Biochemist: The target is an Lrp/AsnC family transcriptional regulator from Wohlfahrtiimonas.

Target sequence: MVLDSFDKKILQLLQRDNKISQRELAEQVNLSPSAVNRRIAALEADGYIKGNIAIIDNKKLGKPITLIVEVRIKNKHTVAMDHHKSIFLSTPAIQQVYLVTGDFDFLLIMTVADMSEYEQLSERLLFNDENIHGFKTMVTLQNIKQSFDINIE

Starting binder: GIYGIFIQVLRYFIKLLERQAKLHPKEREEYLAAAQALKEAVELLKEMEASGKVTDDEARLEMKRILDAQSDLLVPRR

Here is the predicted structure of the unmutated complex.
Amino acid sequence: MVLDSFDKKILQLLQRDNKISQRELAEQVNLSPSAVNRRIAALEADGYIKGNIAIIDNKKLGKPITLIVEVRIKNKHTVAMDHHKSIFLSTPAIQQVYLVTGDFDFLLIMTVADMSEYEQLSERLLFNDENIHGFKTMVTLQNIKQSFDINIE
Amino acid sequence: GIYGIFIQVLRYFIKLLERQAKLHPKEREEYLAAAQALKEAVELLKEMEASGKVTDDEARLEMKRILDAQSDLLVPRR
Repeated sequence: MVLDSFDKKILQLLQRDNKISQRELAEQVNLSPSAVNRRIAALEADGYIKGNIAIIDNKKLGKPITLIVEVRIKNKHTVAMDHHKSIFLSTPAIQQVYLVTGDFDFLLIMTVADMSEYEQLSERLLFNDENIHGFKTMVTLQNIKQSFDINIE
Repeated sequence: GIYGIFIQVLRYFIKLLERQAKLHPKEREEYLAAAQALKEAVELLKEMEASGKVTDDEARLEMKRILDAQSDLLVPRR
């Protein structure tokens, strides 16, 4: 599938407001509602649209603390790396995990109810794992921008 | 509010620093001095909250200054 300008405009509008009505979306892109529907179905089938989720206010759900954790491991061979990835993937408080270049190996984005929860998690996942060389805990003071939007031109 | 969260954060790091002091006797005084600085910061934040004259942005910047001053020691060593 190759994206044309209609597809790109549809993606731009859906990314801004996924609840936009089909009629309004069709009007803004200058297509029929049925043509828009077919294009959205194709975008979903080809993996350009990976899912539809609600964005939830973590503070109102009693999880107001967001932490950024840099993790440095000792053994970086494939089996050890896969082990850490699996542990992080299976930890619900860890929202995002990135394998990164530079002075540390993993970047974790976590949400917790309080620092006691984080202390318990860090004990189990980091302090008590012999392959963890070190980790640095950064506490977010303000969430200025959190977005998964892609700039579409 | 944000003061309650900031005080929790400071208390977590105080515990971490006191643990590090026990684990690393050669650096014990340095870790305990950092822990004491954070204990004083807890009291400063309580005073700022009680004053009612500190904006949230000013409190965020003060919290950043407090933790940045100890940043090297806040990375736990085994």

Structural biologist: Every structure and outcome here is computed, and none comes from a binding measurement.

Biochemist: The first variant changes isoleucine 5 to phenylalanine and phenylalanine 6 to valine in the binder's first helix. Ile5 rests on the target's Pro64 and Ile65, and Phe6 on its Leu141. What happens?

Structural biologist: Predicted affinity decreases from the starting design. Phe5 touches target Ile65 and Val139 but leaves Pro64, while Val6 has no stable contact. Valine may be too short to reach Leu141, though either change could be responsible.

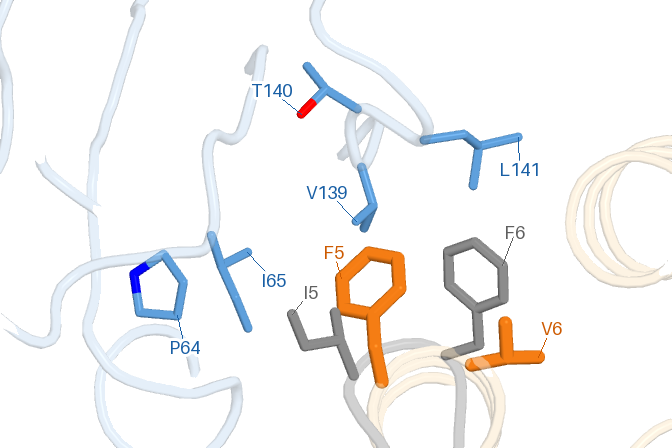
Isoleucine 5 to phenylalanine and phenylalanine 6 to valine near target Pro64, Ile65, Val139 and Leu141, with old side chains gray, new ones orange and target residues blue. The close-ups each come from a single predicted structure, whose polar contacts are dashed; a bond that most other predictions lack is treated as absent in the text.

Biochemist: What about leucine 16 to tyrosine, further along that helix? The leucine only grazes the target's Phe127.

Structural biologist: This is predicted to weaken binding. Tyr16 does pack against Phe127, but the binder's tail rearranges: its Pro76 leaves that ring and its Arg78 loses a hydrogen bond to the target backbone. The larger side chain may crowd the tail.

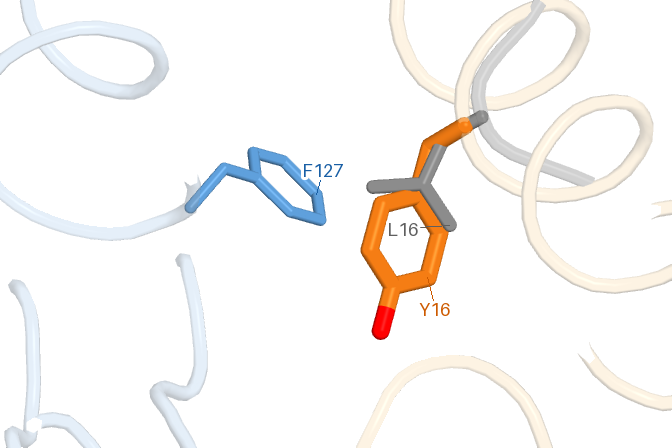
Leucine 16 to tyrosine beside target Phe127.

Biochemist: In the third helix, take aspartate 57 to glutamine with arginine 60 to histidine. Asp57 brushes target Gln142, while Arg60 lies against it and hydrogen-bonds to the backbone of target Leu141.

Structural biologist: The pair lowers predicted affinity. Gln57 makes no lasting contact, and His60 keeps Gln142 without the hydrogen bond. The contacts don't establish which change matters.

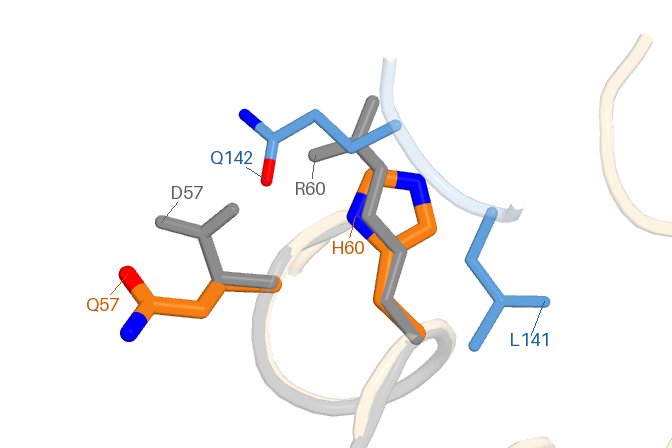
Aspartate 57 to glutamine and arginine 60 to histidine, with target Leu141 and Gln142.

Biochemist: And valine 9 to phenylalanine with arginine 19 to tyrosine, both in the first helix? Val9 touches target Met115 and Val139. Arg19 forms a salt bridge with target Glu123 and leans on Phe127.

Structural biologist: Predicted affinity is about the same, so the starting design stays. Phe9 adds target Ile65 and Leu141, while Tyr19 keeps Phe127 but gives up the salt bridge. The binder's Phe13 and Pro76 also lose some packing, so gains and losses may cancel.

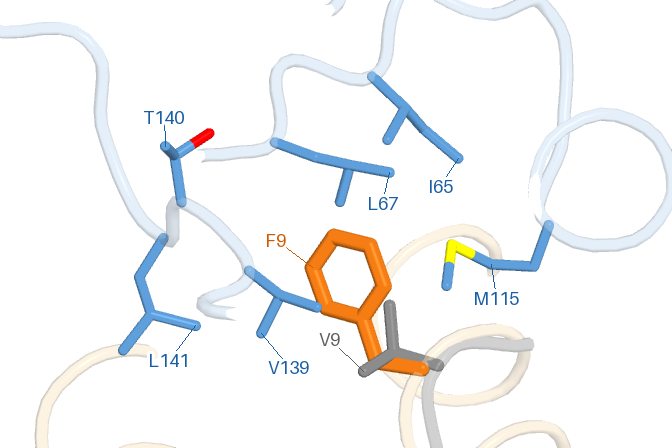
Valine 9 to phenylalanine among target Ile65, Met115, Val139 and Leu141.

Biochemist: In the binder's tail, Pro76 sits against target Phe127 and Phe135. What does proline 76 to phenylalanine do?

Structural biologist: It is predicted to strengthen binding, and the variant becomes the best design so far. Phe76 contacts both rings and makes a backbone hydrogen bond with Phe135, while binder Arg78 gains one with target His133. Unlike proline, phenylalanine has a backbone NH to donate, which probably helps the tail pair with this target strand as its ring joins the aromatic patch.

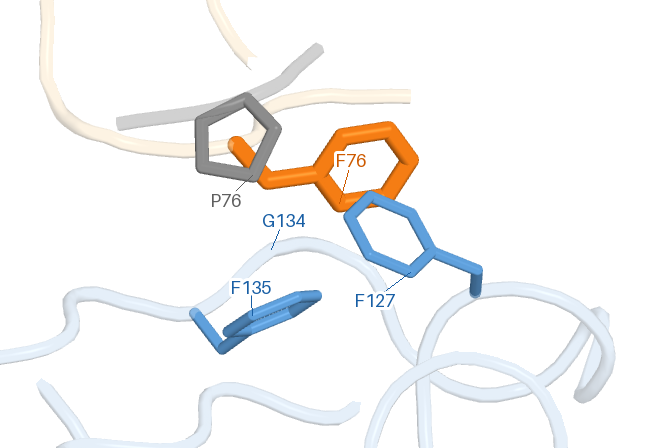
Proline 76 to phenylalanine, with target Phe127, Gly134 and Phe135.

Biochemist: Building on that, what of phenylalanine 6 to tyrosine and tyrosine 12 to phenylalanine? In the first helix, Phe6 touches target Leu141, and Tyr12 meets target Met115, Tyr118 and Glu119.

Structural biologist: Predicted affinity increases, so both changes are carried forward in the best design so far. The rings keep their partners, and binder Arg78 gains packing and a salt bridge with target Glu130. Dropping a hydroxyl may suit the largely nonpolar surroundings of position 12, but neither change can be credited alone.

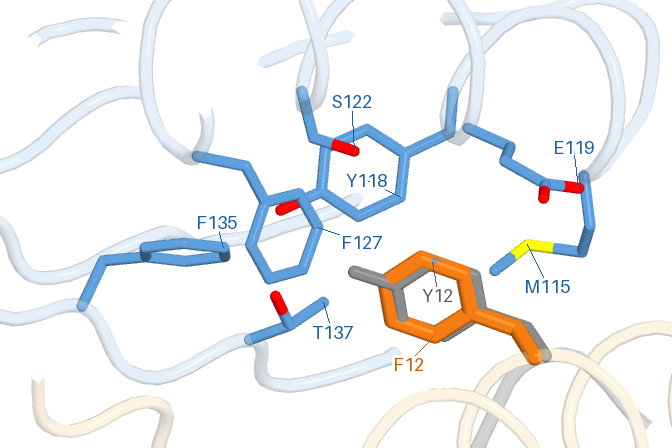
Tyrosine 12 to phenylalanine, with target Met115, Tyr118 and Glu119.

Biochemist: How about arginine 60 to methionine? This third-helix arginine now packs against target Leu141 and Gln142, besides bonding to the Leu141 backbone.

Structural biologist: Predicted binding hardly moves, and Arg60 stays. Methionine keeps both packing contacts without the hydrogen bond, suggesting that the bond contributes little.

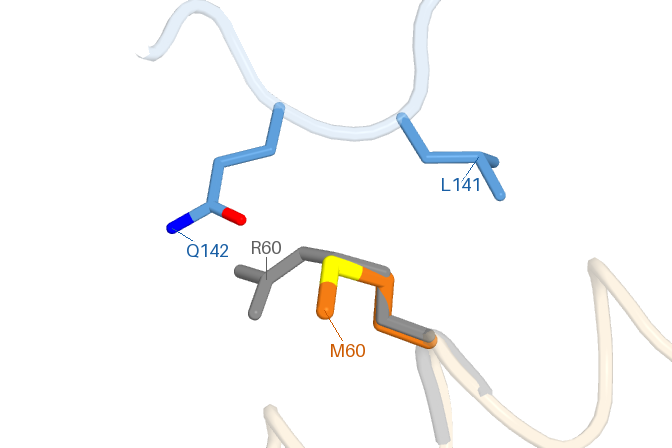
Arginine 60 to methionine beside target Leu141 and Gln142.

Biochemist: In the first helix, Gln8 lies against target Met115 and hydrogen-bonds to its backbone. What follows from glutamine 8 to valine?

Structural biologist: Predicted affinity decreases sharply. Val8 still touches Met115 but cannot make the bond, and binder Arg78 loses target Glu130. The glutamine's amide probably anchors the helix by satisfying a backbone polar group.

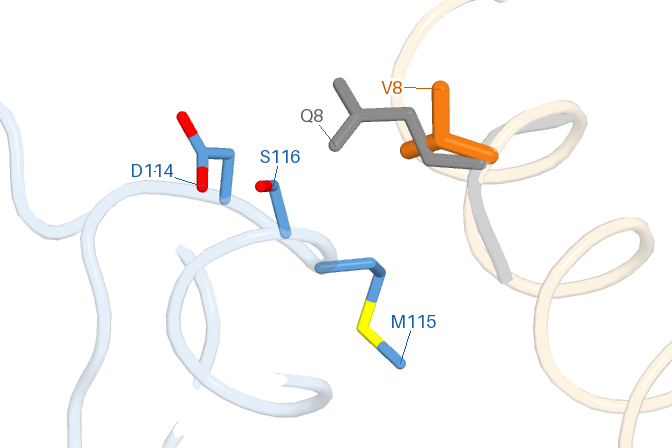
Glutamine 8 to valine, with target Asp114, Met115 and Ser116.

Biochemist: And arginine 19 to glutamate, where the binder's arginine pairs with target Glu123 and rests on Phe127?

Structural biologist: The swap is predicted to weaken binding. Glu19 loses the salt bridge and only skims Phe127, and binder Leu16, which has been packing on that ring, loses it. Since the Tyr19 variant tolerates a missing bridge, the likelier trouble is lost packing and a negative charge facing Glu123.

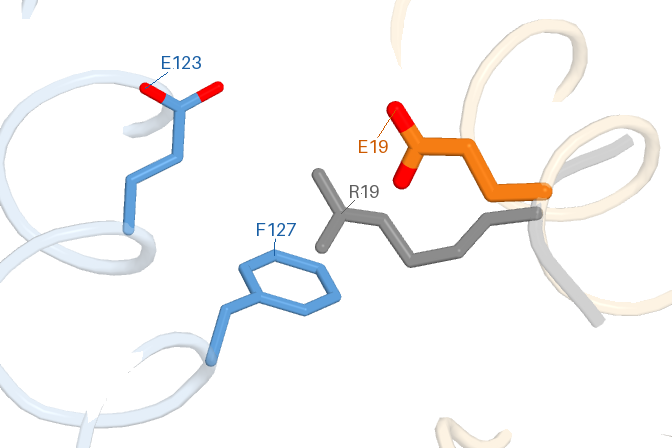
Arginine 19 to glutamate near target Glu123 and Phe127.

Biochemist: Consider phenylalanine 12 to leucine with arginine 78 to alanine. Phe12 covers target Met115, Tyr118 and Glu119. At the tail's tip, Arg78 pairs with target Glu130 and hydrogen-bonds to the backbones of Leu126, Phe127, Asp129, Ile132 and His133.

Structural biologist: Together they reduce predicted affinity. Leu12 keeps the same partners, whereas Ala78 makes only glancing contacts. Losing that polar network is the plausible cause, though the smaller leucine may contribute.

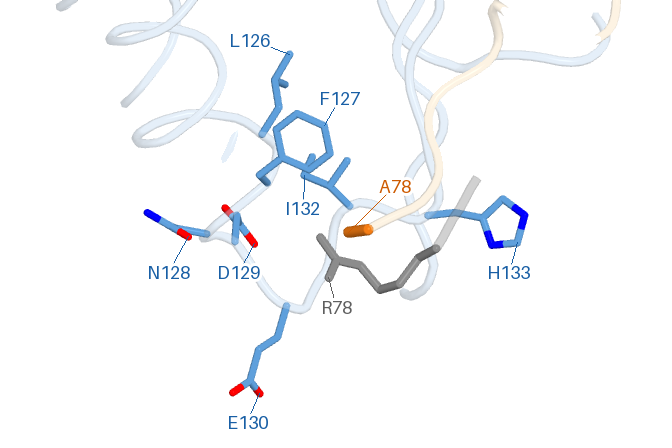
Arginine 78 to alanine, with target Leu126, Phe127, Asp129, Glu130, Ile132 and His133.

Biochemist: Phe13, in the first helix, packs against the target's strand residues Thr137 and Val139. What does phenylalanine 13 to arginine do?

Structural biologist: It is predicted to weaken binding greatly. Arg13 hydrogen-bonds to the Thr137 backbone but loses the packing, and binder Arg78 parts from target Glu130. A polar bond seems a poor substitute for a ring covering this surface.

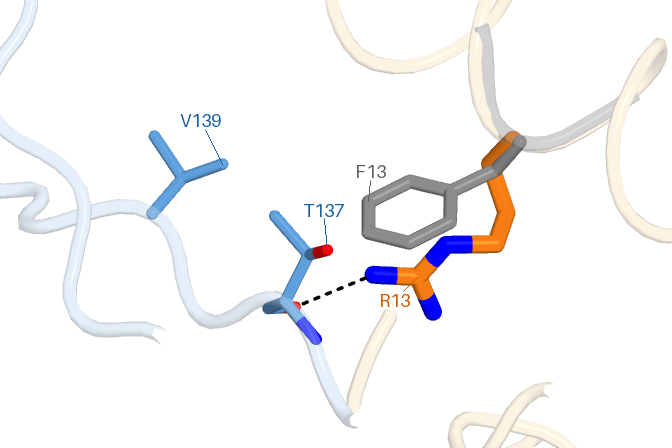
Phenylalanine 13 to arginine, with target Thr137 and Val139.

Biochemist: And phenylalanine 13 to isoleucine, at that same contact with Thr137 and Val139?

Structural biologist: Again predicted affinity falls steeply. Ile13 has no stable target contact, and the tail's salt bridge to Glu130 disappears. Being hydrophobic is apparently not enough; the position seems to need the ring's reach and shape.

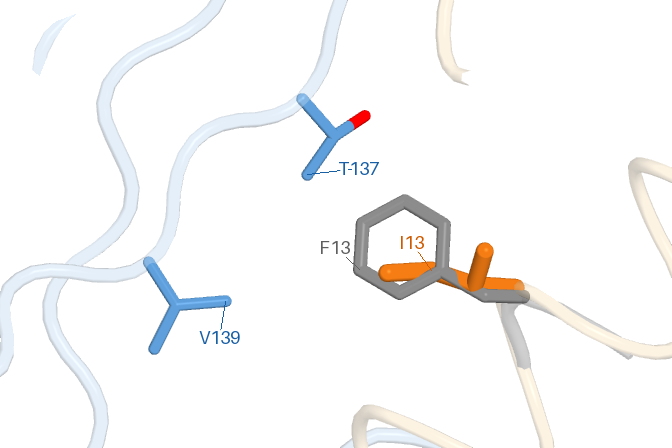
Phenylalanine 13 to isoleucine, with target Thr137 and Val139.

Biochemist: In the tail, what about phenylalanine 76 to lysine? Phe76 packs with target Phe127 and Phe135 and bonds to the latter's backbone.

Structural biologist: The predicted loss of affinity is large. Lys76 keeps all those contacts, but binder Arg78 loses target Leu126 and Glu130 and lies near the like-charged target Lys74. So the backbone bond alone seems insufficient, and a charged, flexible chain probably suits the aromatic patch poorly.

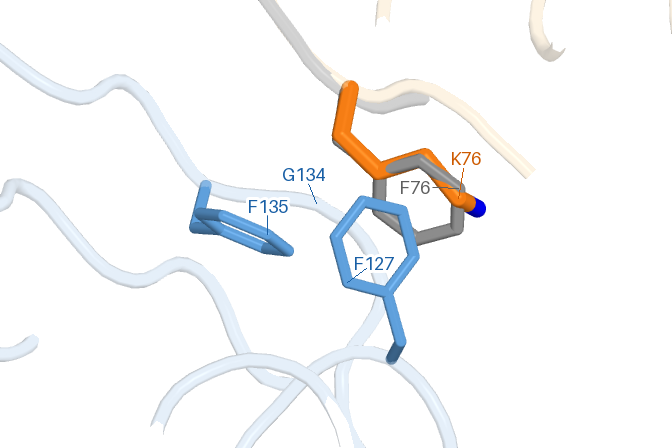
Phenylalanine 76 to lysine, with target Phe127, Gly134 and Phe135.

Biochemist: Take leucine 16 to methionine in the first helix and lysine 64 to isoleucine in the third. Leu16 touches target Phe127, and Lys64 target Leu141.

Structural biologist: This variant is predicted to weaken binding. Both new residues keep those partners, but binder Arg78 loses its bonds to target Leu126 and Asp129. As with Tyr16, the tail may be disturbed, although Ile64 cannot be ruled out.

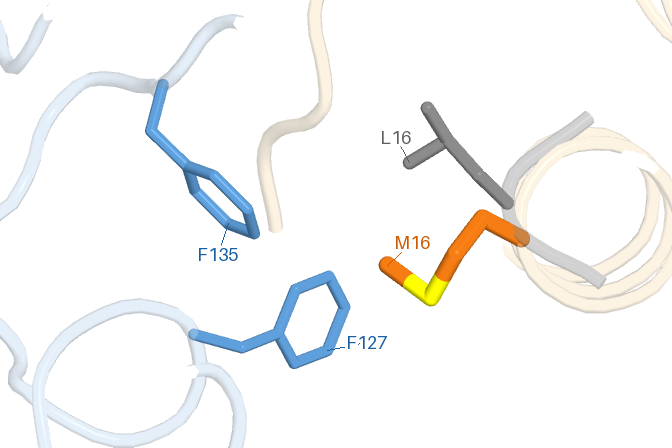
Leucine 16 to methionine, with target Phe127 and Phe135.

Biochemist: What of glutamine 8 to leucine with valine 9 to threonine? In the first helix, Gln8 bonds to the target's Met115 backbone, and Val9 packs against Met115 and Val139.

Structural biologist: Predicted affinity decreases. Both positions keep their packing, but the hydrogen bond is gone and binder Ile5 leaves target Pro64. That fits the Val8 result, though threonine's hydroxyl may also be unwelcome between nonpolar residues.

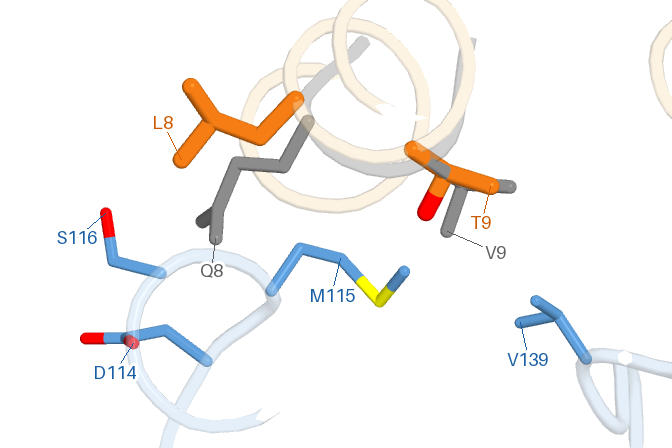
Glutamine 8 to leucine and valine 9 to threonine, with target Met115 and Val139.

Biochemist: And arginine 60 to glutamine, where the third helix meets target Leu141 and Gln142?

Structural biologist: Binding is predicted to be essentially unchanged, so Arg60 remains. Gln60 keeps only the packing on Leu141. As with methionine, the charge and hydrogen bond look dispensable.

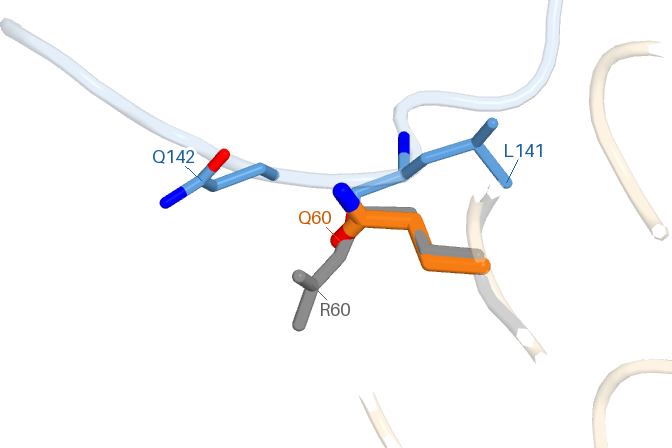
Arginine 60 to glutamine beside target Leu141 and Gln142.

Biochemist: How about isoleucine 5 to methionine with methionine 63 to glycine? Ile5 touches target Pro64 and Ile65, and Met63, in the third helix, touches target Leu141.

Structural biologist: These are predicted to weaken binding. Met5 keeps only Ile65, and Gly63 has no side chain to offer Leu141. Either loss could matter, and glycine may also loosen the helix.

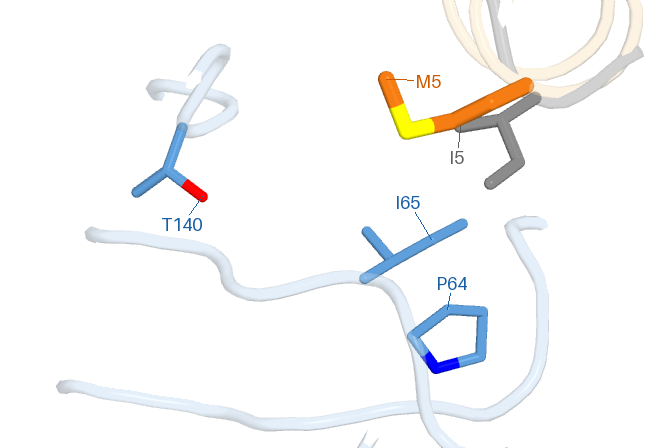
Isoleucine 5 to methionine, with target Pro64, Ile65 and Thr140.

Biochemist: What about isoleucine 5 to leucine with phenylalanine 13 to serine? Along the first helix, Ile5 meets target Pro64 and Ile65, and Phe13 meets target Thr137 and Val139.

Structural biologist: Predicted affinity goes down. Leu5 misses Pro64, and Ser13 makes no lasting contact. Losing the ring probably hurts, though the contacts don't explain why the drop is smaller than with Arg13 or Ile13.

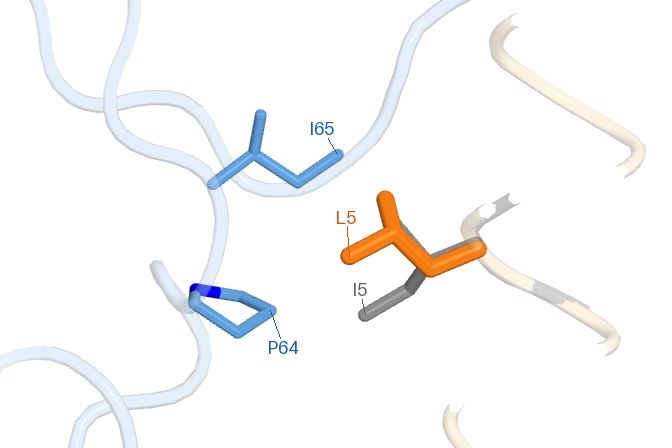
Isoleucine 5 to leucine, with target Pro64 and Ile65.

Biochemist: In the tail, take arginine 77 to glutamine and arginine 78 to lysine. Arg77 grazes target His133 and Gly134, while Arg78 has its backbone bonds and the salt bridge to target Glu130.

Structural biologist: Predicted affinity stays roughly level, and neither change is kept. Gln77 remains peripheral. Lys78 loses Glu130 and sits near target Lys74, but still bonds to the backbones of target Asp129, Ile132 and His133. Those bonds may be enough, with the salt bridge optional.

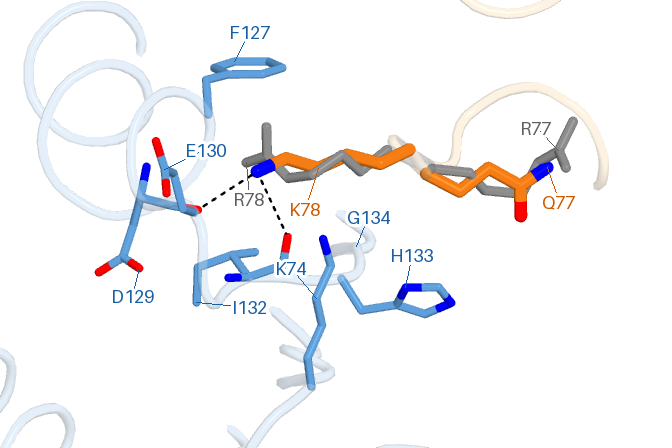
Arginine 77 to glutamine and arginine 78 to lysine, with target Lys74, Asp129, Glu130, Ile132 and His133.

Biochemist: Which design is best overall?

Structural biologist: The one combining proline 76 to phenylalanine, phenylalanine 6 to tyrosine and tyrosine 12 to phenylalanine. It is predicted to bind far more strongly than the starting design, with a confidently modelled interface.

Final binder: GIYGIYIQVLRFFIKLLERQAKLHPKEREEYLAAAQALKEAVELLKEMEASGKVTDDEARLEMKRILDAQSDLLVFRR

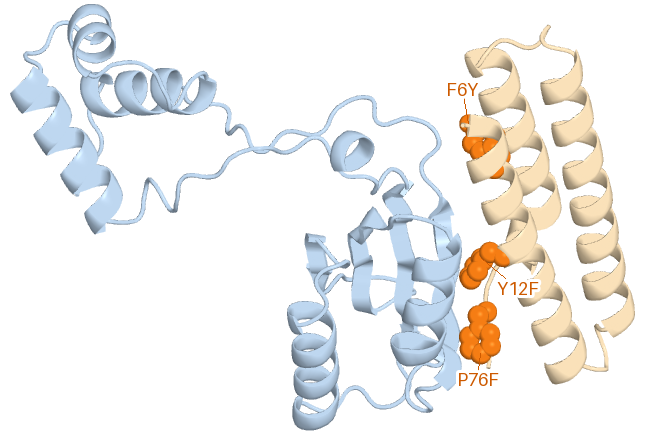
The final complex, with the target pale blue, the binder pale orange and side chains that differ from the start as orange spheres.

Biochemist: So what does this target want from a binder?

Structural biologist: The predictions favor a first helix with well-fitted nonpolar side chains and a tail lying along the target's strand. The clearest preferences are Phe13 over target Thr137 and Val139, Phe76 against target Phe127 and Phe135, and Gln8 bonding to the target's Met115 backbone. Leucine suits position 16, and arginine position 19, opposite target Glu123.

Less certainly, because the changes come in pairs, they favor isoleucine at 5, aromatic rings at 6 and 12, a nonpolar residue at 9, and a long, positive hydrogen-bond donor at 78. Position 60 accepts methionine or glutamine without predicted gain.

They argue against giving up the ring at 13 or the hydrogen bond at 8, and against lysine at 76, glutamate at 19 or a bulky ring at 16.